# Mutations in a minibinder against a SNARE associated Golgi family protein

The starting design was a 64-residue minibinder that laid two helices against a SNARE associated Golgi family protein from unclassified Hydrogenobaculum.

Target, possibly a single domain: MDIQHIAISLVKHYGYFGVFLIGFTQSIIQPIPVLPFILISNKIGLNPWMIGVVGVLSNVLGAFVSYWLGYFLGDKIASKIISRKHYIKIEALFNKYGIFAILIGEPYKAICWMAGILKFPFYRFIIATFISRTLHTIAYIFIGHFFQRIF

Starting binder: DDDLEYLQNLAKEIKKFLKKIAAALAAAAEDDDDDDDDDDAGDFLLFLSYYVSYVADELDFFTN

The two are predicted to dock like this:
Amino acid sequence: MDIQHIAISLVKHYGYFGVFLIGFTQSIIQPIPVLPFILISNKIGLNPWMIGVVGVLSNVLGAFVSYWLGYFLGDKIASKIISRKHYIKIEALFNKYGIFAILIGEPYKAICWMAGILKFPFYRFIIATFISRTLHTIAYIFIGHFFQRIF
Amino acid sequence: DDDLEYLQNLAKEIKKFLKKIAAALAAAAEDDDDDDDDDDAGDFLLFLSYYVSYVADELDFFTN
Repeated sequence: MDIQHIAISLVKHYGYFGVFLIGFTQSIIQPIPVLPFILISNKIGLNPWMIGVVGVLSNVLGAFVSYWLGYFLGDKIASKIISRKHYIKIEALFNKYGIFAILIGEPYKAICWMAGILKFPFYRFIIATFISRTLHTIAYIFIGHFFQRIF
Repeated sequence: DDDLEYLQNLAKEIKKFLKKIAAALAAAAEDDDDDDDDDDAGDFLLFLSYYVSYVADELDFFTN
């Protein structure tokens, strides 16, 4: 059973609670992105805007956790979560773009941990994360609307 | 099953489109000329290309 199949089954079985679980853990440790589930909202019987709301809230709450983990545990513990290659890339993105790196940095969990490690101002990080994930939600809703009509 | 296949096909098409858009944005950033004193336009286009690429890469989780 593929990890993709497990993720879809979780959302189909638990609904918005499944969305929350995926989004919250995405911010901290696991690689499954929550917001693309907007693309199949009609197949899983969930409102695409509600997937976005729950996903953004879960992503921000998870980011809260991973930021403080990064802040207090530092880069030694974070090395188990973030590859050295990603660490270097993300540090460079923060140096060049400041907090806007969260819009383009991958993986999302690494950006959240690194914001804590680099000690970016917490309130700016949380607000930027909320705005970023909201923009991604809007992008997925409009992209899905256009491409679902193509079928 | 059917829902996973639907997501995979949809994600493939969206990824293809977004990769084209990201490449066009990066090319436009390069066409902003090496000697151009207005680097802000090139930097914006490159940042936008990175954003579009990020969305495409996020969909890659589903496209195997």

Binder helix 1 rested on a largely hydrophobic target surface including Leu39, Ile40 and Phe147. Helix 2 ran from the target's Tyr97 and Ile104, past Arg133, His136 and Tyr140, to Pro33 and Gln4.

All structures and outcomes were computed, and no affinity was measured. Each trial mutated the baseline, the best binder so far, and was compared with it.

## Trial 1: p.Tyr51Phe

Binder Tyr51, in helix 2, lay against target Leu103 and His136. The mutation made for a better predicted binder and was carried forward. Phe51 kept these neighbors and added target Leu135, suggesting that this partly nonpolar site preferred a ring without a hydroxyl.

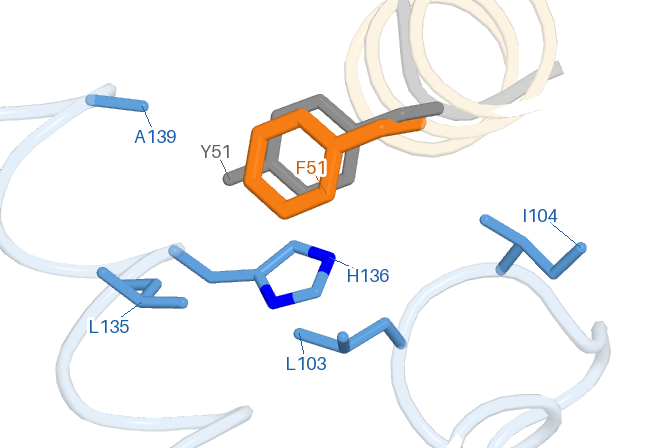
Close-up of p.Tyr51Phe (old side chain gray, new orange) with target Leu103, Leu135 and His136 (blue). These views use one predicted model apiece and draw its polar contacts as dashes; the text goes by what most predictions agree on, which may be fewer bonds.

## Trial 2: p.Tyr54Trp

Binder Tyr54, in helix 2, touched target Ile104, Gly105, Glu106 and His136 and hydrogen-bonded to Arg133. With tryptophan, the binder was predicted to bind worse. Trp54 retained only Ile104 and Glu106, perhaps because the larger ring fitted poorly.

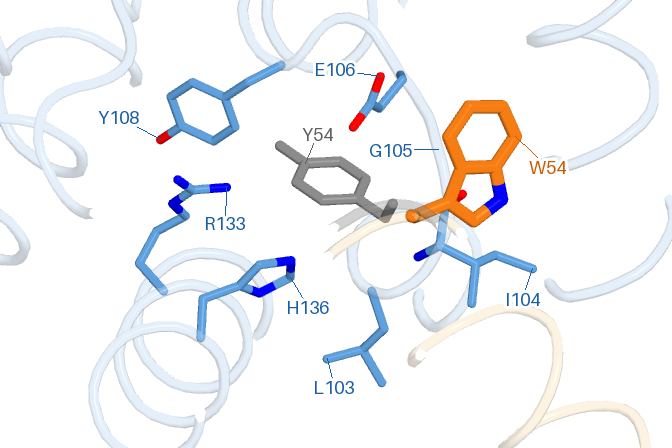
Close-up of p.Tyr54Trp with target Ile104, Glu106, Arg133 and His136.

## Trial 3: p.Tyr54Gly

This mutation removed the same side chain, with its hydrogen bond to target Arg133. The model suggested that the variant might well bind more tightly, and it became the baseline. Gly54 made no stable contact, but binder Val55 now reached target His136. Removing bulk may have let the helix settle closer, consistent with the tryptophan result.

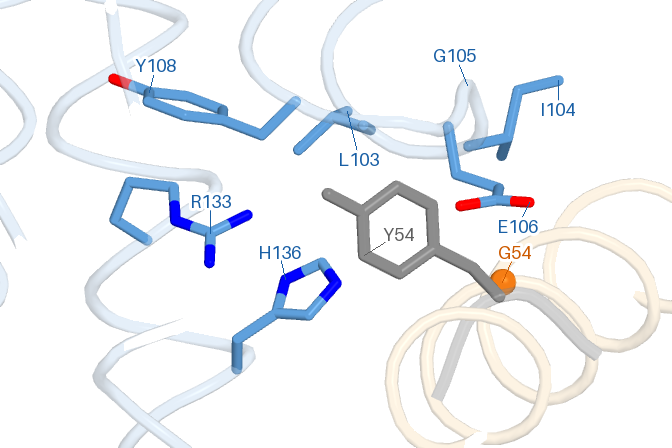
Close-up of p.Tyr54Gly with target Ile104, Glu106, Arg133 and His136.

## Trial 4: p.Glu13Ser

Binder Glu13, in helix 1, leaned on target Phe147 and Phe151. Predicted affinity stayed about level, and the baseline stood. Ser13 touched both rings, so the charge appeared dispensable.

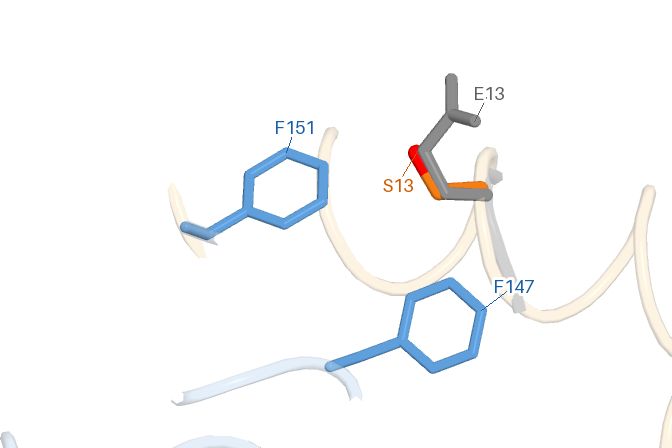
Close-up of p.Glu13Ser with target Phe147 and Phe151.

## Trial 5: p.Phe51Tyr/p.Glu58Trp

Binder Phe51 contacted target Leu135 and His136. Binder Glu58, also in helix 2, formed a salt bridge with target Arg133, hydrogen-bonded to Gln26 and Tyr140, and touched Pro33 and Pro36. The double mutant was seemingly a far weaker binder in the model and could not be placed reliably. Replacing a paired carboxylate with a bulky ring was a plausible cause, but the return to tyrosine may have contributed.

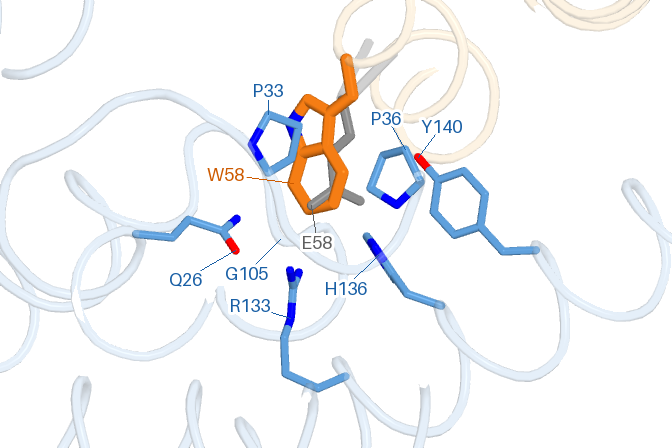
Close-up of p.Glu58Trp with target Gln26, Pro33, Arg133 and Tyr140.

## Trial 6: p.Phe51Met/p.Phe61Leu

Both binder rings belonged to helix 2, Phe51 meeting target Leu135 and His136, and Phe61 meeting Ile3, Gln4 and the Pro31–Pro33 loop. The mutations made for a worse predicted binder. Met51 touched only target Ile104, while Leu61 kept Pro31 and a backbone hydrogen bond to Gln4. Reduced packing may have been responsible, though neither change was isolated.

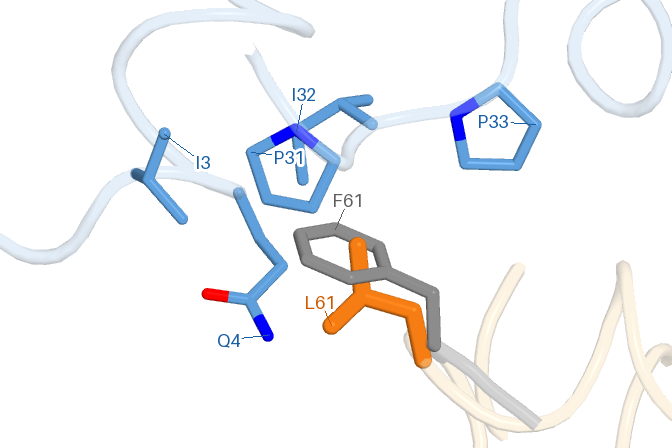
Close-up of p.Phe61Leu with target Gln4, Pro31, Ile32 and Pro33.

## Trial 7: p.Leu10Ile/p.Val55Ile

Binder Leu10, in helix 1, contacted target Leu39, Phe147 and Phe151, while binder Val55, in helix 2, contacted His136 and Tyr140. The binder ended up with better predicted binding, and both mutations were retained. Ile10 exchanged target Leu39 for Gln148; Ile55 kept its packing partners but lost a backbone hydrogen bond to Tyr140. Either isoleucine may have fitted the neighboring aromatic rings more snugly.

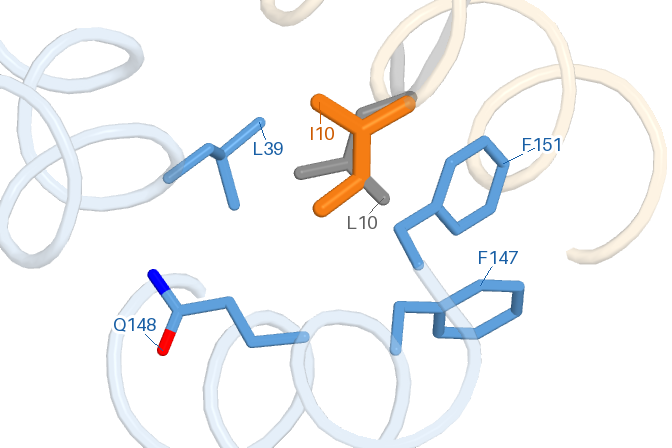
Close-up of p.Leu10Ile with target Leu39, Phe147, Gln148 and Phe151.

## Trial 8: p.Leu4Asn

Binder Leu4, early in helix 1, sat against target Gln4, His5 and Ile8. The variant was predicted to bind less tightly. Asn4 kept these neighbors and hydrogen-bonded to target Gln4, but binder Gln8 and Phe61 lost their bonds to that residue. The amide may have displaced existing partners while covering target Ile8 less favorably.

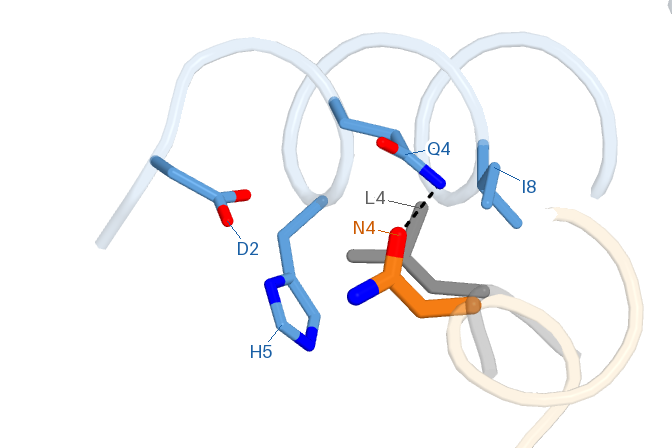
Close-up of p.Leu4Asn with target Gln4, His5 and Ile8.

## Trial 9: p.Glu13Ser

Binder Glu13, still beside target Phe147 and Phe151, was mutated again on the updated baseline. Computed affinity remained about level. Serine preserved both contacts, again suggesting little need for a long side chain.

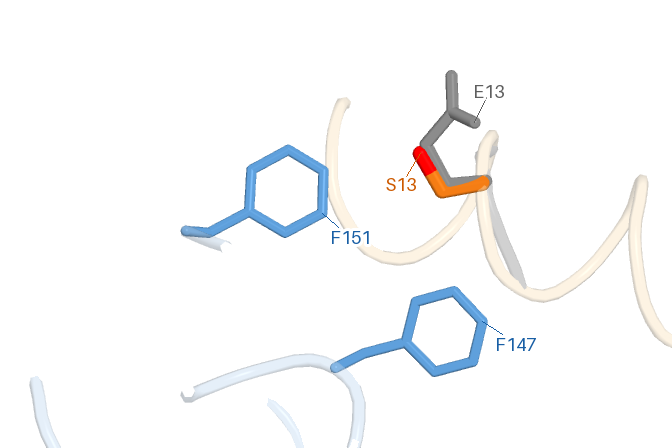
Close-up of p.Glu13Ser beside target Phe147 and Phe151.

## Trial 10: p.Leu7Arg

Binder Leu7, in helix 1, rested on target Ile40. The variant was modelled as a far weaker binder. Arg7 touched target Ile8 instead, and binder Leu4, Gln8 and Phe61 lost contacts with target Gln4. A long, charged side chain probably could not be accommodated on this hydrophobic patch.

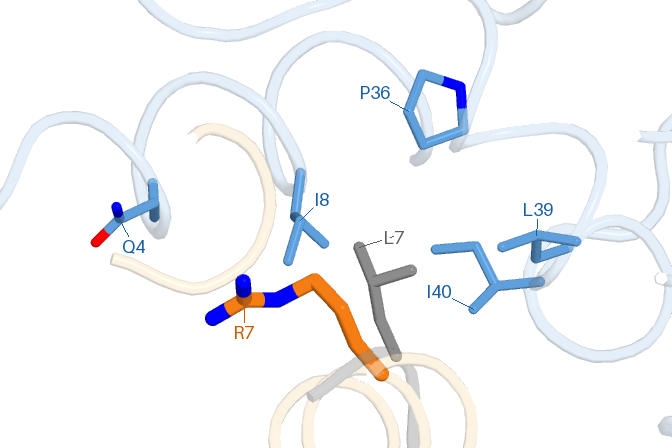
Close-up of p.Leu7Arg with target Ile8, Leu39 and Ile40.

## Trial 11: p.Phe47Val

Binder Phe47, in helix 2, spanned target Tyr97, Phe100, Leu103 and Ile104. The mutation left predicted binding essentially unchanged and was not adopted. Val47 reached only Tyr97, but binder Phe51 picked up target Leu103, possibly compensating in part.

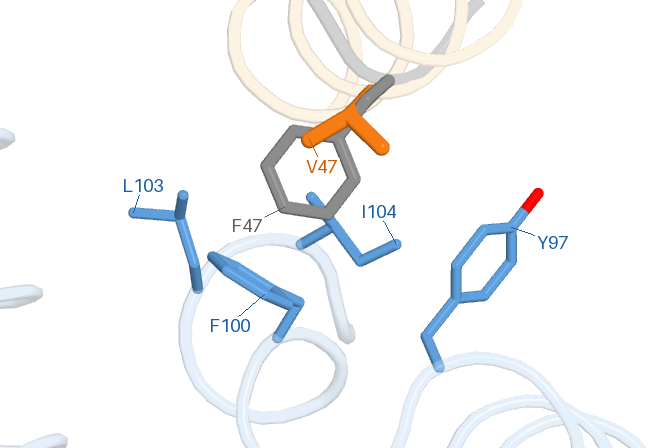
Close-up of p.Phe47Val with target Tyr97, Phe100, Leu103 and Ile104.

## Trial 12: p.Ile14Tyr

Binder Ile14, in helix 1, nestled among target Leu39, Ile143 and Phe147. With tyrosine, the binder was expected to bind far worse. Tyr14 added contact with target Gly144 and a hydrogen bond to the Ile143 backbone, but binder Tyr6 lost target Phe151, and binder Ile10 lost Phe147 and Gln148. The ring may have wedged the helix away.

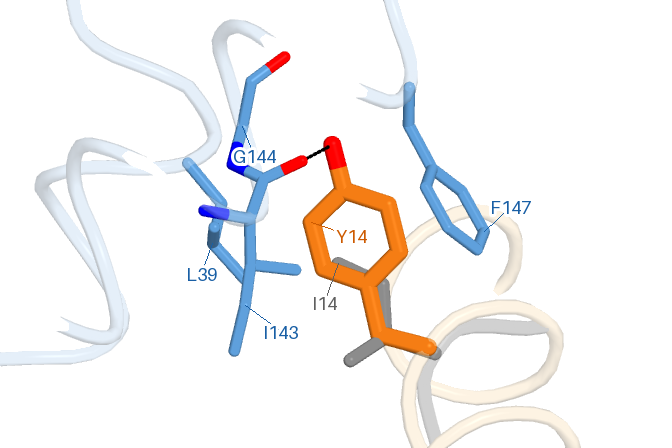
Close-up of p.Ile14Tyr with target Leu39, Ile143, Gly144 and Phe147.

## Trial 13: p.Glu13Val/p.Tyr50Asn

Binder Glu13 bordered target Phe147 and Phe151, and binder Tyr50, in helix 2, bordered Tyr97 and Ile104. The model suggested that the variant might well bind as tightly as the baseline, which was kept. Val13 retained both rings, while Asn50 retained only Ile104. Both positions seemed tolerant, although opposing effects could have cancelled.

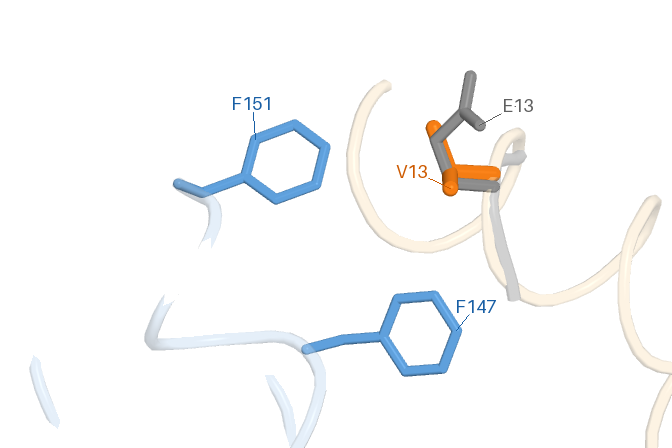
Close-up of p.Glu13Val with target Phe147 and Phe151.

## Trial 14: p.Phe61Pro

Binder Phe61, near the end of helix 2, touched target Gln4 and the Pro31–Pro33 loop. Predicted affinity rose, and the mutation was carried forward. Pro61 kept only Pro33 and the backbone hydrogen bond to Gln4. Binder Phe62 gained target Ile32, and binder Glu58 traded its hydrogen bond to target Gln26 for one to His136. Proline's constrained backbone, which leucine lacks, may have positioned these neighbors favorably.

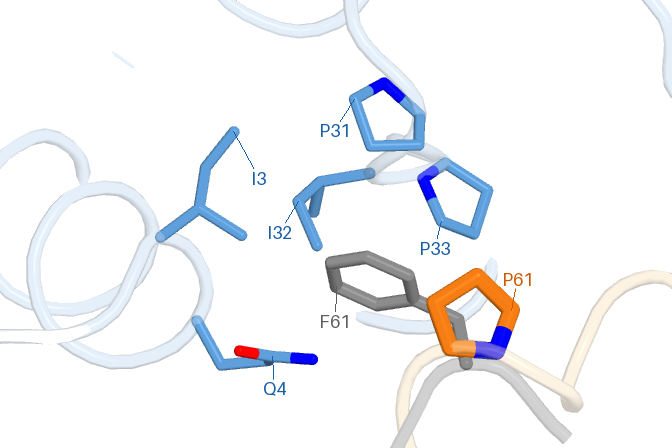
Close-up of p.Phe61Pro with target Gln4, Pro31, Ile32 and Pro33.

## Trial 15: p.Ile14Val

Binder Ile14 still lay among target Leu39, Ile143 and Phe147. The variant was seemingly no different as a binder in the model and was not retained. Val14 preserved these contacts, suggesting that the site accepted slight shrinkage far more readily than an aromatic ring.

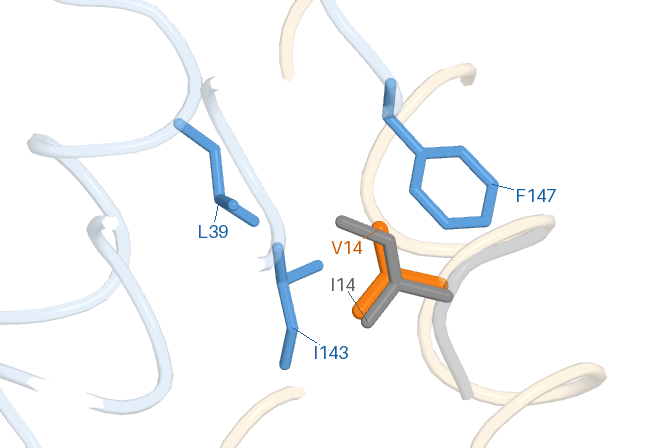
Close-up of p.Ile14Val with target Leu39, Ile143 and Phe147.

## Trial 16: p.Glu58Asp

Binder Glu58 paired with target Arg133, hydrogen-bonded to His136 and Tyr140, and touched Pro33 and Pro36, with the like-charged Glu106 nearby. The mutation made for a worse predicted binder. Asp58 kept only the salt bridge, implying that glutamate's reach mattered beyond its charge.

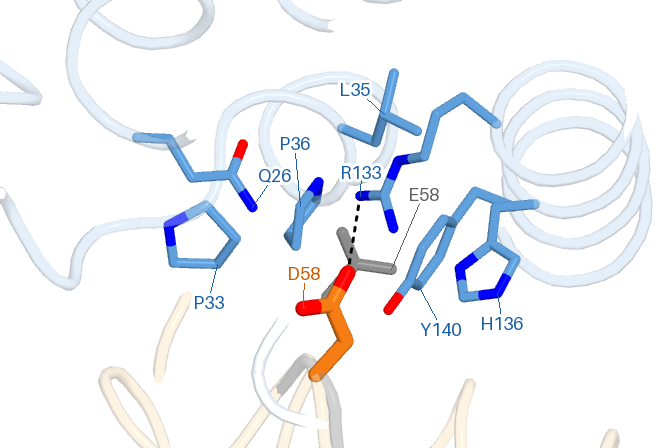
Close-up of p.Glu58Asp with target Pro33, Arg133, His136 and Tyr140.

## Trial 17: p.Leu59Gly

Binder Leu59, in helix 2, lay against target Pro36 and Tyr140. With glycine, the binder ended up with worse predicted binding. Gly59 made only a backbone hydrogen bond to Tyr140, and binder Glu58 lost its own bond to that residue. Leucine probably supplied useful nonpolar packing and steadied its neighbor.

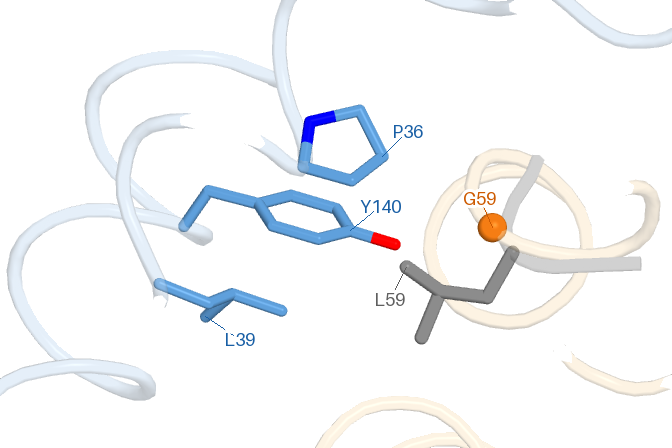
Close-up of p.Leu59Gly with target Pro36, Leu39 and Tyr140.

## Final design

The best design, from trial 14, carried p.Leu10Ile/p.Tyr51Phe/p.Tyr54Gly/p.Val55Ile/p.Phe61Pro. Its interface was confidently modelled, and it was predicted to bind far better than the starting design.

Final binder: DDDLEYLQNIAKEIKKFLKKIAAALAAAAEDDDDDDDDDDAGDFLLFLSYFVSGIADELDPFTN

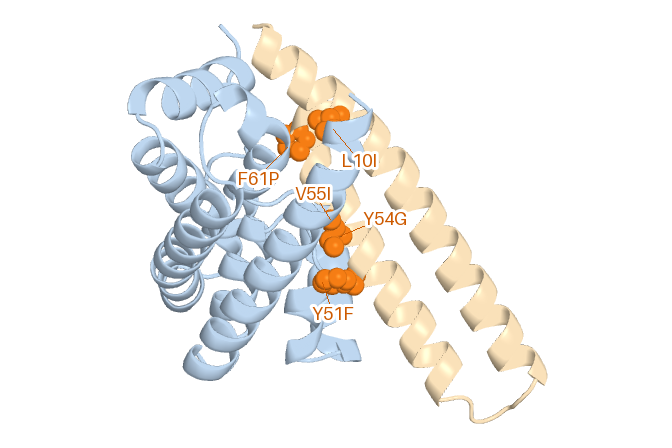
The final complex, with the target pale blue, the binder pale orange and side chains differing from the start as orange spheres.

## What the predictions favored

On binder helix 1, the predictions favored aliphatic side chains: leucine at 4 and 7, facing target Ile8 and Ile40, and isoleucine or valine at 14, facing Leu39, Ile143 and Phe147. On helix 2, they favored glutamate at 58, reaching target Arg133, His136 and Tyr140, supported by leucine at 59 and phenylalanine at 51. Glycine at 54 and proline at 61 outperformed aromatic residues despite touching less. Isoleucines at 10 and 55 were favored as a pair, while binder positions 13, 47 and 50 appeared tolerant.

The binder changes to avoid were asparagine at 4, arginine at 7, bulky rings at 14 or 54, a shorter acid at 58 and removal of the side chain at 59.